# A minibinder against a probable Brix domain protein

## The starting design

The target was a probable Brix domain-containing ribosomal biogenesis protein from a Thermoproteota archaeon, possibly a single domain of it.

Target sequence: MILITTSRRPTQRIRSFIKDLARSIPNAVKRNRGKASTEDLCIEAVARGLPRVLIVERWKGNPGMLRFILAAPRLCEQIRTAFILKGITLSREIGLKSRRKTDKRELIIAAPSNAGKESQTLCEELAFCLGEHIAVEHINISRKPEGYEEYSVLALTAWNQGWKFTFYDGETWDETGPRFTIKGVWTFGKA

Starting binder: MTYIELIELVLENPELKEAVRNGFSSDADFAKDFKQFAAENGLEYRFADGQAKAAARQLVDVAER

Co-folded model of the target and the binder:
Amino acid sequence: MILITTSRRPTQRIRSFIKDLARSIPNAVKRNRGKASTEDLCIEAVARGLPRVLIVERWKGNPGMLRFILAAPRLCEQIRTAFILKGITLSREIGLKSRRKTDKRELIIAAPSNAGKESQTLCEELAFCLGEHIAVEHINISRKPEGYEEYSVLALTAWNQGWKFTFYDGETWDETGPRFTIKGVWTFGKA
Amino acid sequence: MTYIELIELVLENPELKEAVRNGFSSDADFAKDFKQFAAENGLEYRFADGQAKAAARQLVDVAER
């Protein structure tokens, strides 16, 4: 599904964040950035059958942005929408001990029906960035939903002071983390 | 077909590339416009529910490279 890496010279906090993301996102591969160029990342992603690259950008020691690349044999293209981060919470900071990589095959995004049109649009943009087949579902996250046992669920949990997300195991309904809050979007290119 | 295969087909076919540039004129109707475009060009591709707008906009960006 997706190759997950950092900007160059990441902090340990950012390395921990991409490790947590790769554990909760089905078919995700964590890749240490090292000296890899964006083109190098695309070549590796294509070789692994991964049509997306996520880069977690650093700003003044913090995770500052989620940006996504569309990777194909003849294309290494910045996806126009990127997500400006307000903050993150690592899985260990939620009180979750070291967790194994998810055994779920699919990811869905849960967007509560009362979160409004702007939240729905944000979730749809995020779904496209993560993978072409990721649905956005209206799911009540206050209790285990029926029929999502094969999914890792990326849930929108708050939208007043930015858009707050976390992950749930669809089978057990345990929170797996990490948490992250999007405060805005950035549009690349000539849009 | 996959979205990547669609991207590659557009990049390989100048007529499709031009049709993409011209065919998506309204943000409100991207899903509708793409369905018609796919039918007119014999393409067997369907966006996931809720992704049509983002995917179509990105396809235009690729076609304009």

All structures and outcomes here are computed predictions, untested by experiment.

The 65-residue binder docked mainly through helices 1 and 4. On helix 1, Y3 lay against target L70, F128 and E132, while I7 and L11 covered target L75. On helix 4, A54 and A55 rested on target F128, and Q51 and Q58 hydrogen-bonded to the target backbone. Binder E12, R57, D61 and R65 formed salt bridges with target R74, E125, R80 and E77, respectively.

## Helices 1 and 4

Once Y3F and R57K were made, the predicted interaction with the target was greatly strengthened. F3 kept the tyrosine's contacts, so the hydroxyl seemed dispensable. K57 gave up the salt bridge to target E125, but also the arginine's close approach to the like-charged target R80. Either mutation could have been responsible, and both were carried forward.

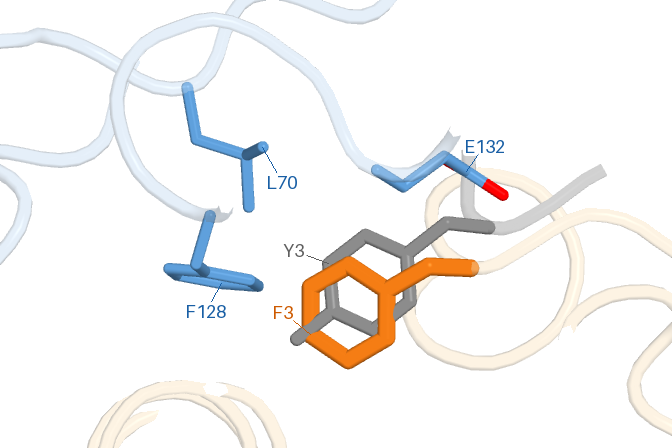
Y3F beside target L70, F128 and E132, with the old side chain gray, the new one orange and target residues blue. The close-ups each come from a single predicted structure, whose polar contacts are dashed; the text follows the consensus of the predictions, so the two can differ.

E8M with R65H left the binder's modelled hold far looser than in the best design so far. E8 had touched target A72, and R65 had paired with target E77, a bridge that a mostly neutral histidine would struggle to keep. The candidate had no reliable docking position, so its new contacts were unknown.

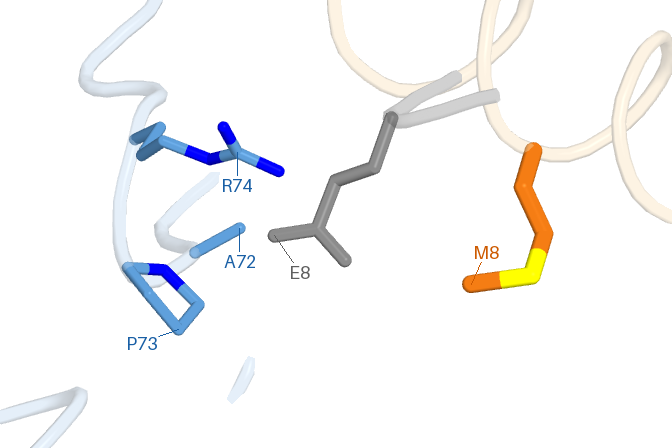
E8M laid onto the earlier design's pose, near target A72, P73 and R74.

For the I7L, L11A and F30Y candidate, the interface was predicted to bind better. L7 still covered target L75, A11 withdrew from target R74 and only grazed L75, and position 30 stayed off the interface. Binder E8 gained a hydrogen bond to the backbone of target R74, perhaps given room by the smaller alanine. All three mutations were kept.

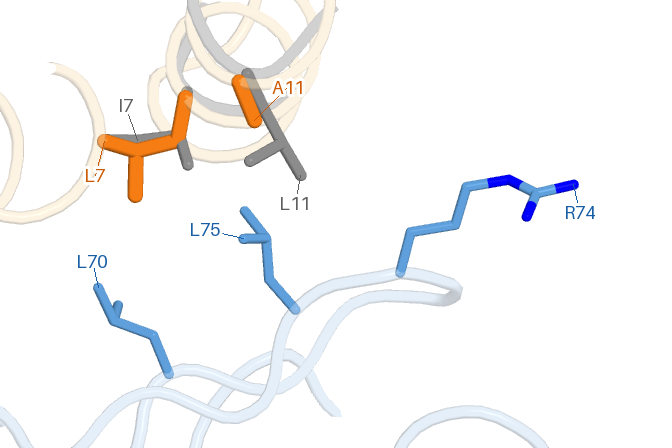
I7L and L11A with target L70, R74 and L75.

Versus the best design so far, the D49K and R65K candidate was predicted to be a much weaker binder. D49 had only brushed target E124, whereas K49 bonded backbone to backbone with target V136 and paired with target E137. K65 kept the bridge to target E77. However, binder Y45 and F47 came off target H133 and F128, suggesting that the new contacts cost useful packing.

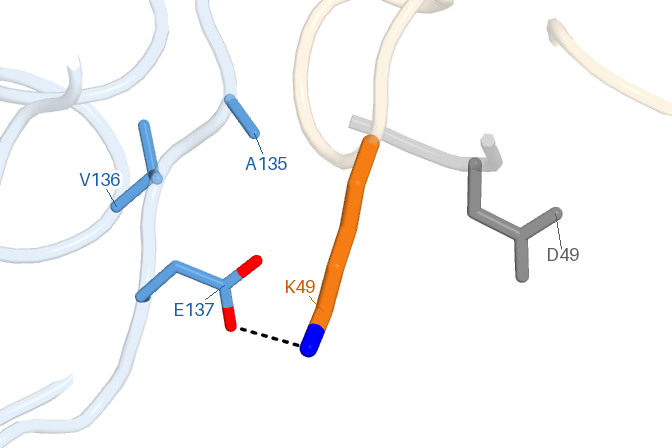
D49K near target A135, V136 and E137, with the old binder laid onto the new pose.

## Helices 2 and 3

With N22T and K35R in place, the computed interaction was undermined. Neither position touched the target steadily before or after, and binder Y45 even gained a hydrogen bond to target E132. The contacts did not explain the decline.

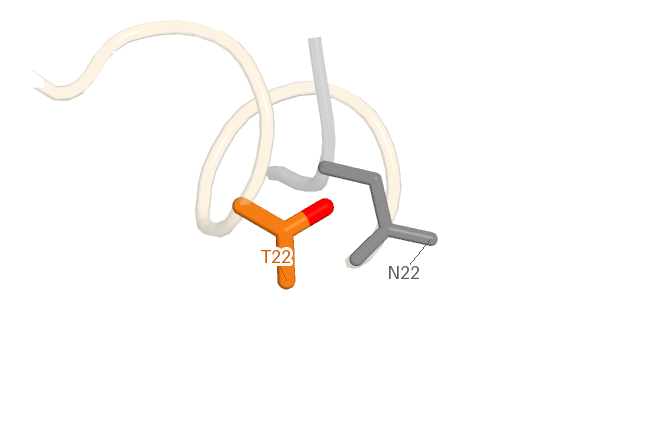
N22T, with no target residue close enough to be drawn.

## Along the target's L75 loop

E8M with A11V left the predicted hold about as it was, and neither was adopted. M8 traded the hydrogen bond to target R74 for packing on R74 and stayed against target L75, while V11 made no steady contact. This tolerance of methionine pointed to R65H as the earlier problem, although the surrounding sequence now differed.

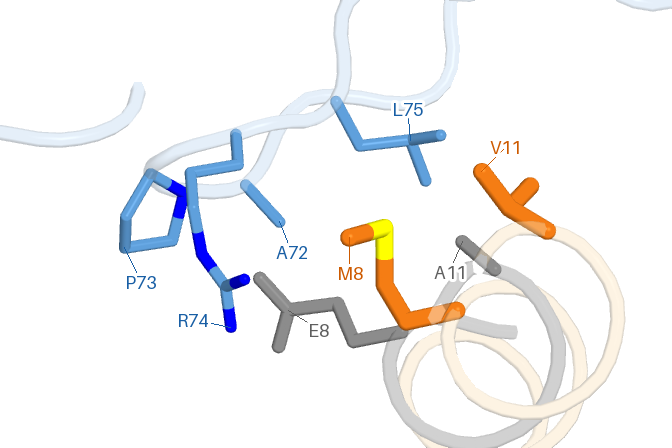
E8M and A11V beside target A72, P73, R74 and L75.

For the L7V and A55V candidate, modelled binding was far worse. The valines still met target L75 and F128, respectively, but binder I4 and E8 lost hydrogen bonds to target E132 and R74. Shortening one side chain while enlarging another may have changed how the helices sat.

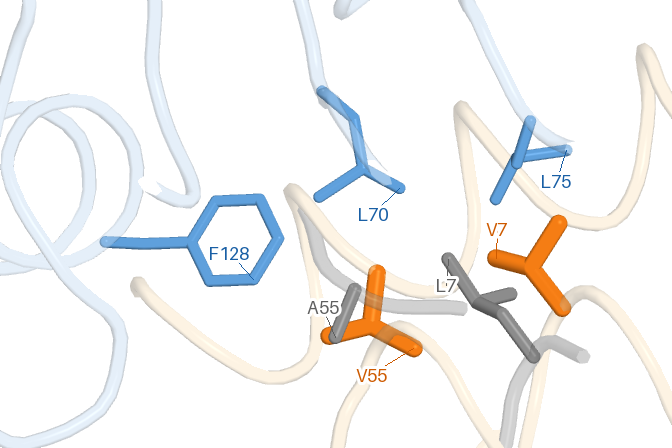
L7V and A55V with target L70, L75 and F128.

Against the best design so far, E8Q with R65N gave what was expected to be the weaker binder. Q8 stayed on target L75 and hydrogen-bonded to the backbone of target P73 instead of R74. The short, neutral N65 hardly reached target E77, making the lost salt bridge a plausible cause.

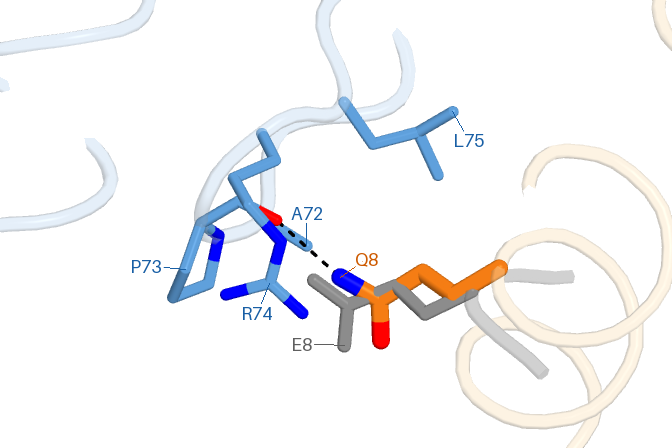
E8Q near target A72, P73, R74 and L75.

## Around target F128

After F47W and Q58M, the predicted interaction was weakened. W47 kept the packing on target F128 and E132 and added a hydrogen bond to the E132 backbone. M58 still touched target L70 and I79, but left F128 and lacked the amide that had bonded to the backbone of target Q78 and R80. Those bonds were probably hard to replace.

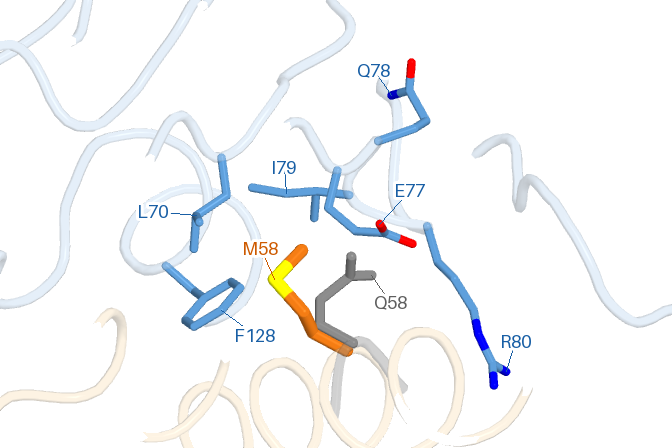
Q58M among target L70, E77, Q78, I79, R80 and F128.

F3T, A48L and G50R together left the computed hold far looser, with no dependable pose. F3 had packed against target F128 and E132, while A48 and G50 had sat against target E124. Losing the ring or crowding those two small positions could each have spoiled the fit.

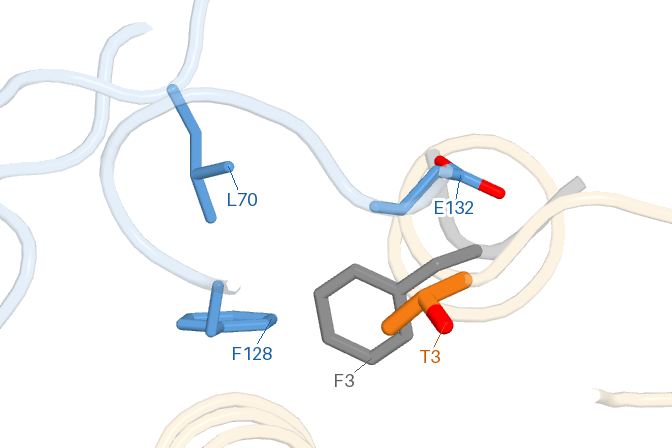
F3T laid onto the earlier design's pose, beside target L70, F128 and E132.

For the E44S and A54L candidate, the interface bound better in the model. Position 44 had no steady contact either way. A54 had reached only target F128, whereas L54 also met target I79, T81 and E125. Filling this partly hydrophobic space was the likelier explanation, though it was not tested alone. Both mutations were carried forward.

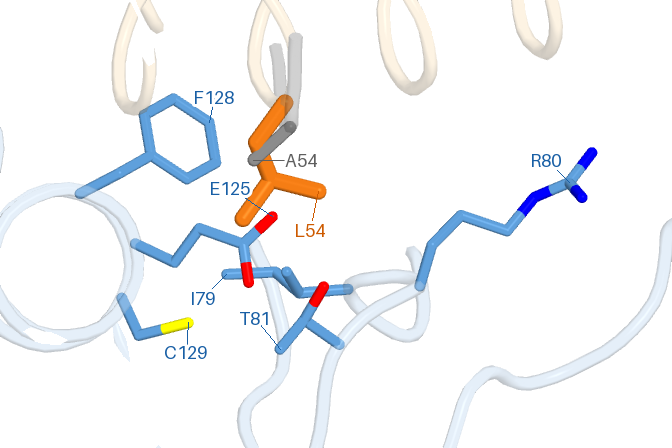
A54L among target I79, R80, T81, E125, F128 and C129.

Versus the best design so far, the I4R and L54E candidate was predicted to be far weaker and found no convincing pose. I4 had nestled against target P51, L70, A71 and A72, and L54 against target I79 and F128. Both mutations put a charge where nonpolar packing had been, which likely suited neither site.

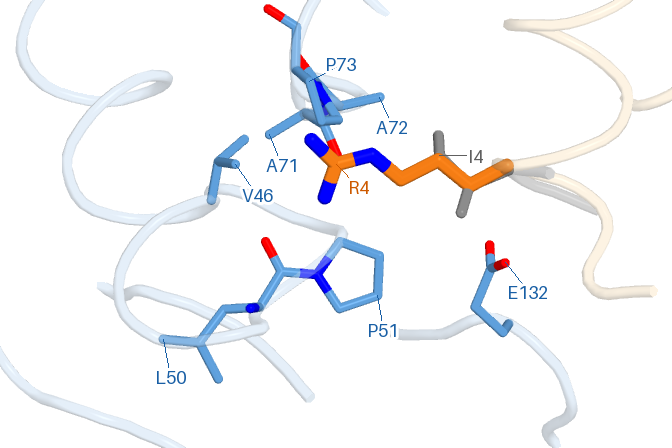
I4R laid onto the earlier design's pose, among target V46, L50, P51, A71, A72, P73 and E132.

## Helix 4 and the loop before it

Once E8I, Y45Q and D61R were made, the modelled interaction was severely undermined. Position 8 shifted from target A72 to L75. Q45 kept the hydrogen bond to the backbone of target E132 and added one to H133, but stopped packing on E132. R61 paired with target E77 and lay against target R80, replacing the aspartate's favorable charge pairing with a possible repulsion.

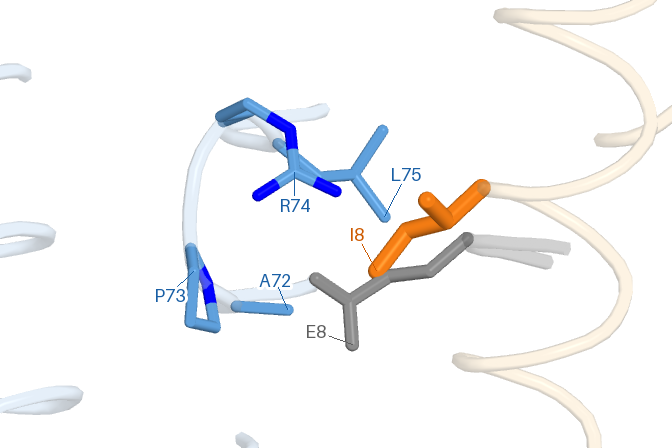
E8I beside target A72, P73, R74 and L75.

Y45L with F47M left the predicted hold looser. L45 still touched target E132 and H133 but could not supply the tyrosine's hydrogen bond, and M47 stayed on target F128. The flat aromatic rings may have fitted this surface better.

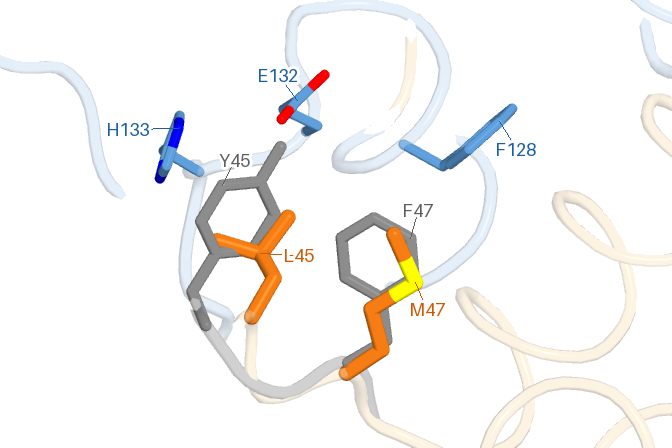
Y45L and F47M with target F128, E132 and H133.

For the T2S, Q51F and L54E candidate, computed binding was worse. S2 lost the threonine's hydrogen bond to target E132. F51 packed on target F128 and E132 but lost the glutamine's bond to the backbone of target I134. E54 left target I79 and brought its negative charge near target E125, probably an added penalty.

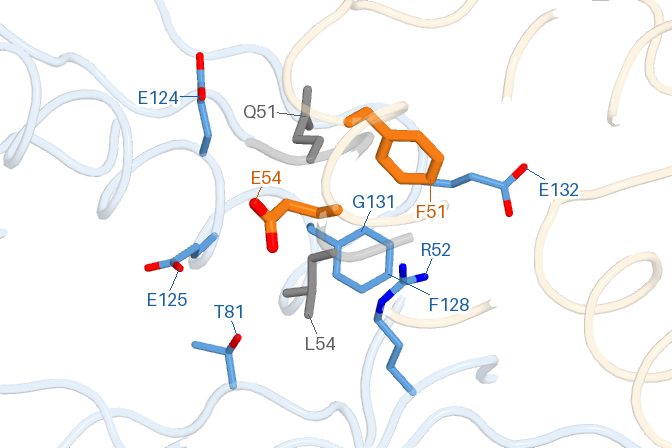
L54E and Q51F near target T81, E124, E125, F128 and E132.

Compared with the best design so far, the F3L, Q51Y and L54E candidate was expected to be a much weaker binder. L3 kept target F128 but lost L70. Y51 bonded to the backbone of target G131 in place of I134. E54 gained a hydrogen bond to target T81, yet again sat near target E125. The new bonds apparently could not offset the lost packing and the like charges.

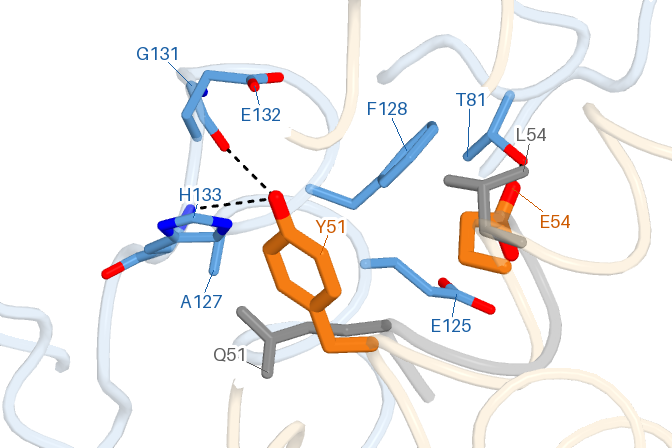
Q51Y and L54E near target T81, E125, A127, F128, G131 and E132.

With Q51V and R65E in place, the predicted interaction was greatly weakened. V51 still touched target E124 and F128 but could not hydrogen-bond to target I134. E65 turned the salt bridge with target E77 into a meeting of negative charges. Either change could have contributed.

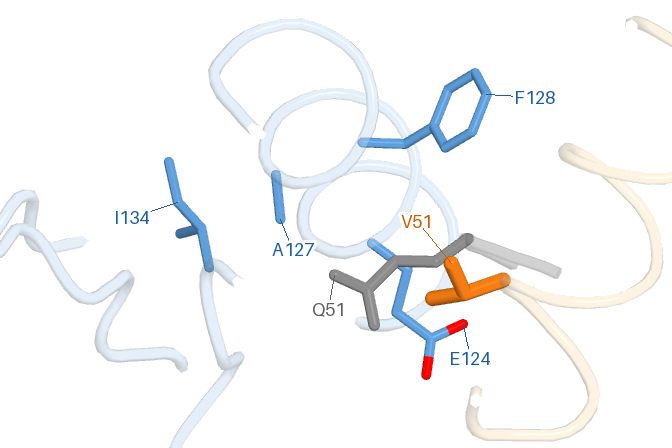
Q51V with target E124, A127, F128 and I134.

## The final interface

The best design overall carried Y3F, I7L, L11A, F30Y, E44S, A54L and R57K. It had a confidently modelled interface and was predicted to bind far better than the start.

Final binder: MTFIELLELVAENPELKEAVRNGFSSDADYAKDFKQFAAENGLSYRFADGQAKLAAKQLVDVAER

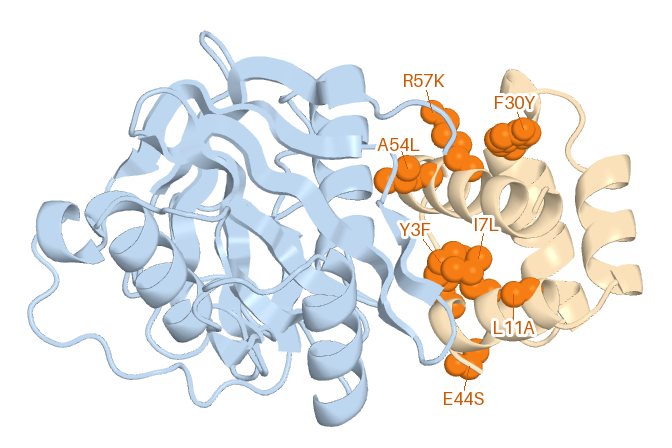
The final complex, with the target pale blue, the binder pale orange and side chains that differ from the start as orange spheres.

Because mutations came in groups, the preferences at single positions remained inferences. The predictions favored nonpolar cover of target L70, L75, I79 and F128: phenylalanine at binder position 3, isoleucine at 4, leucine at 7 and 54, and an aromatic ring at 47, with small residues at 48, 50 and 55. They also favored hydrogen bonds to the target backbone from binder Y45, Q51 and Q58, and charge pairing of binder D61 and R65 with target R80 and E77. Binder positions 8 and 11 appeared more forgiving.

The predictions argued against charges at binder positions 4 and 54, smaller side chains at 3, the loss of either glutamine's amide, and like charges facing target E77, R80 or E125.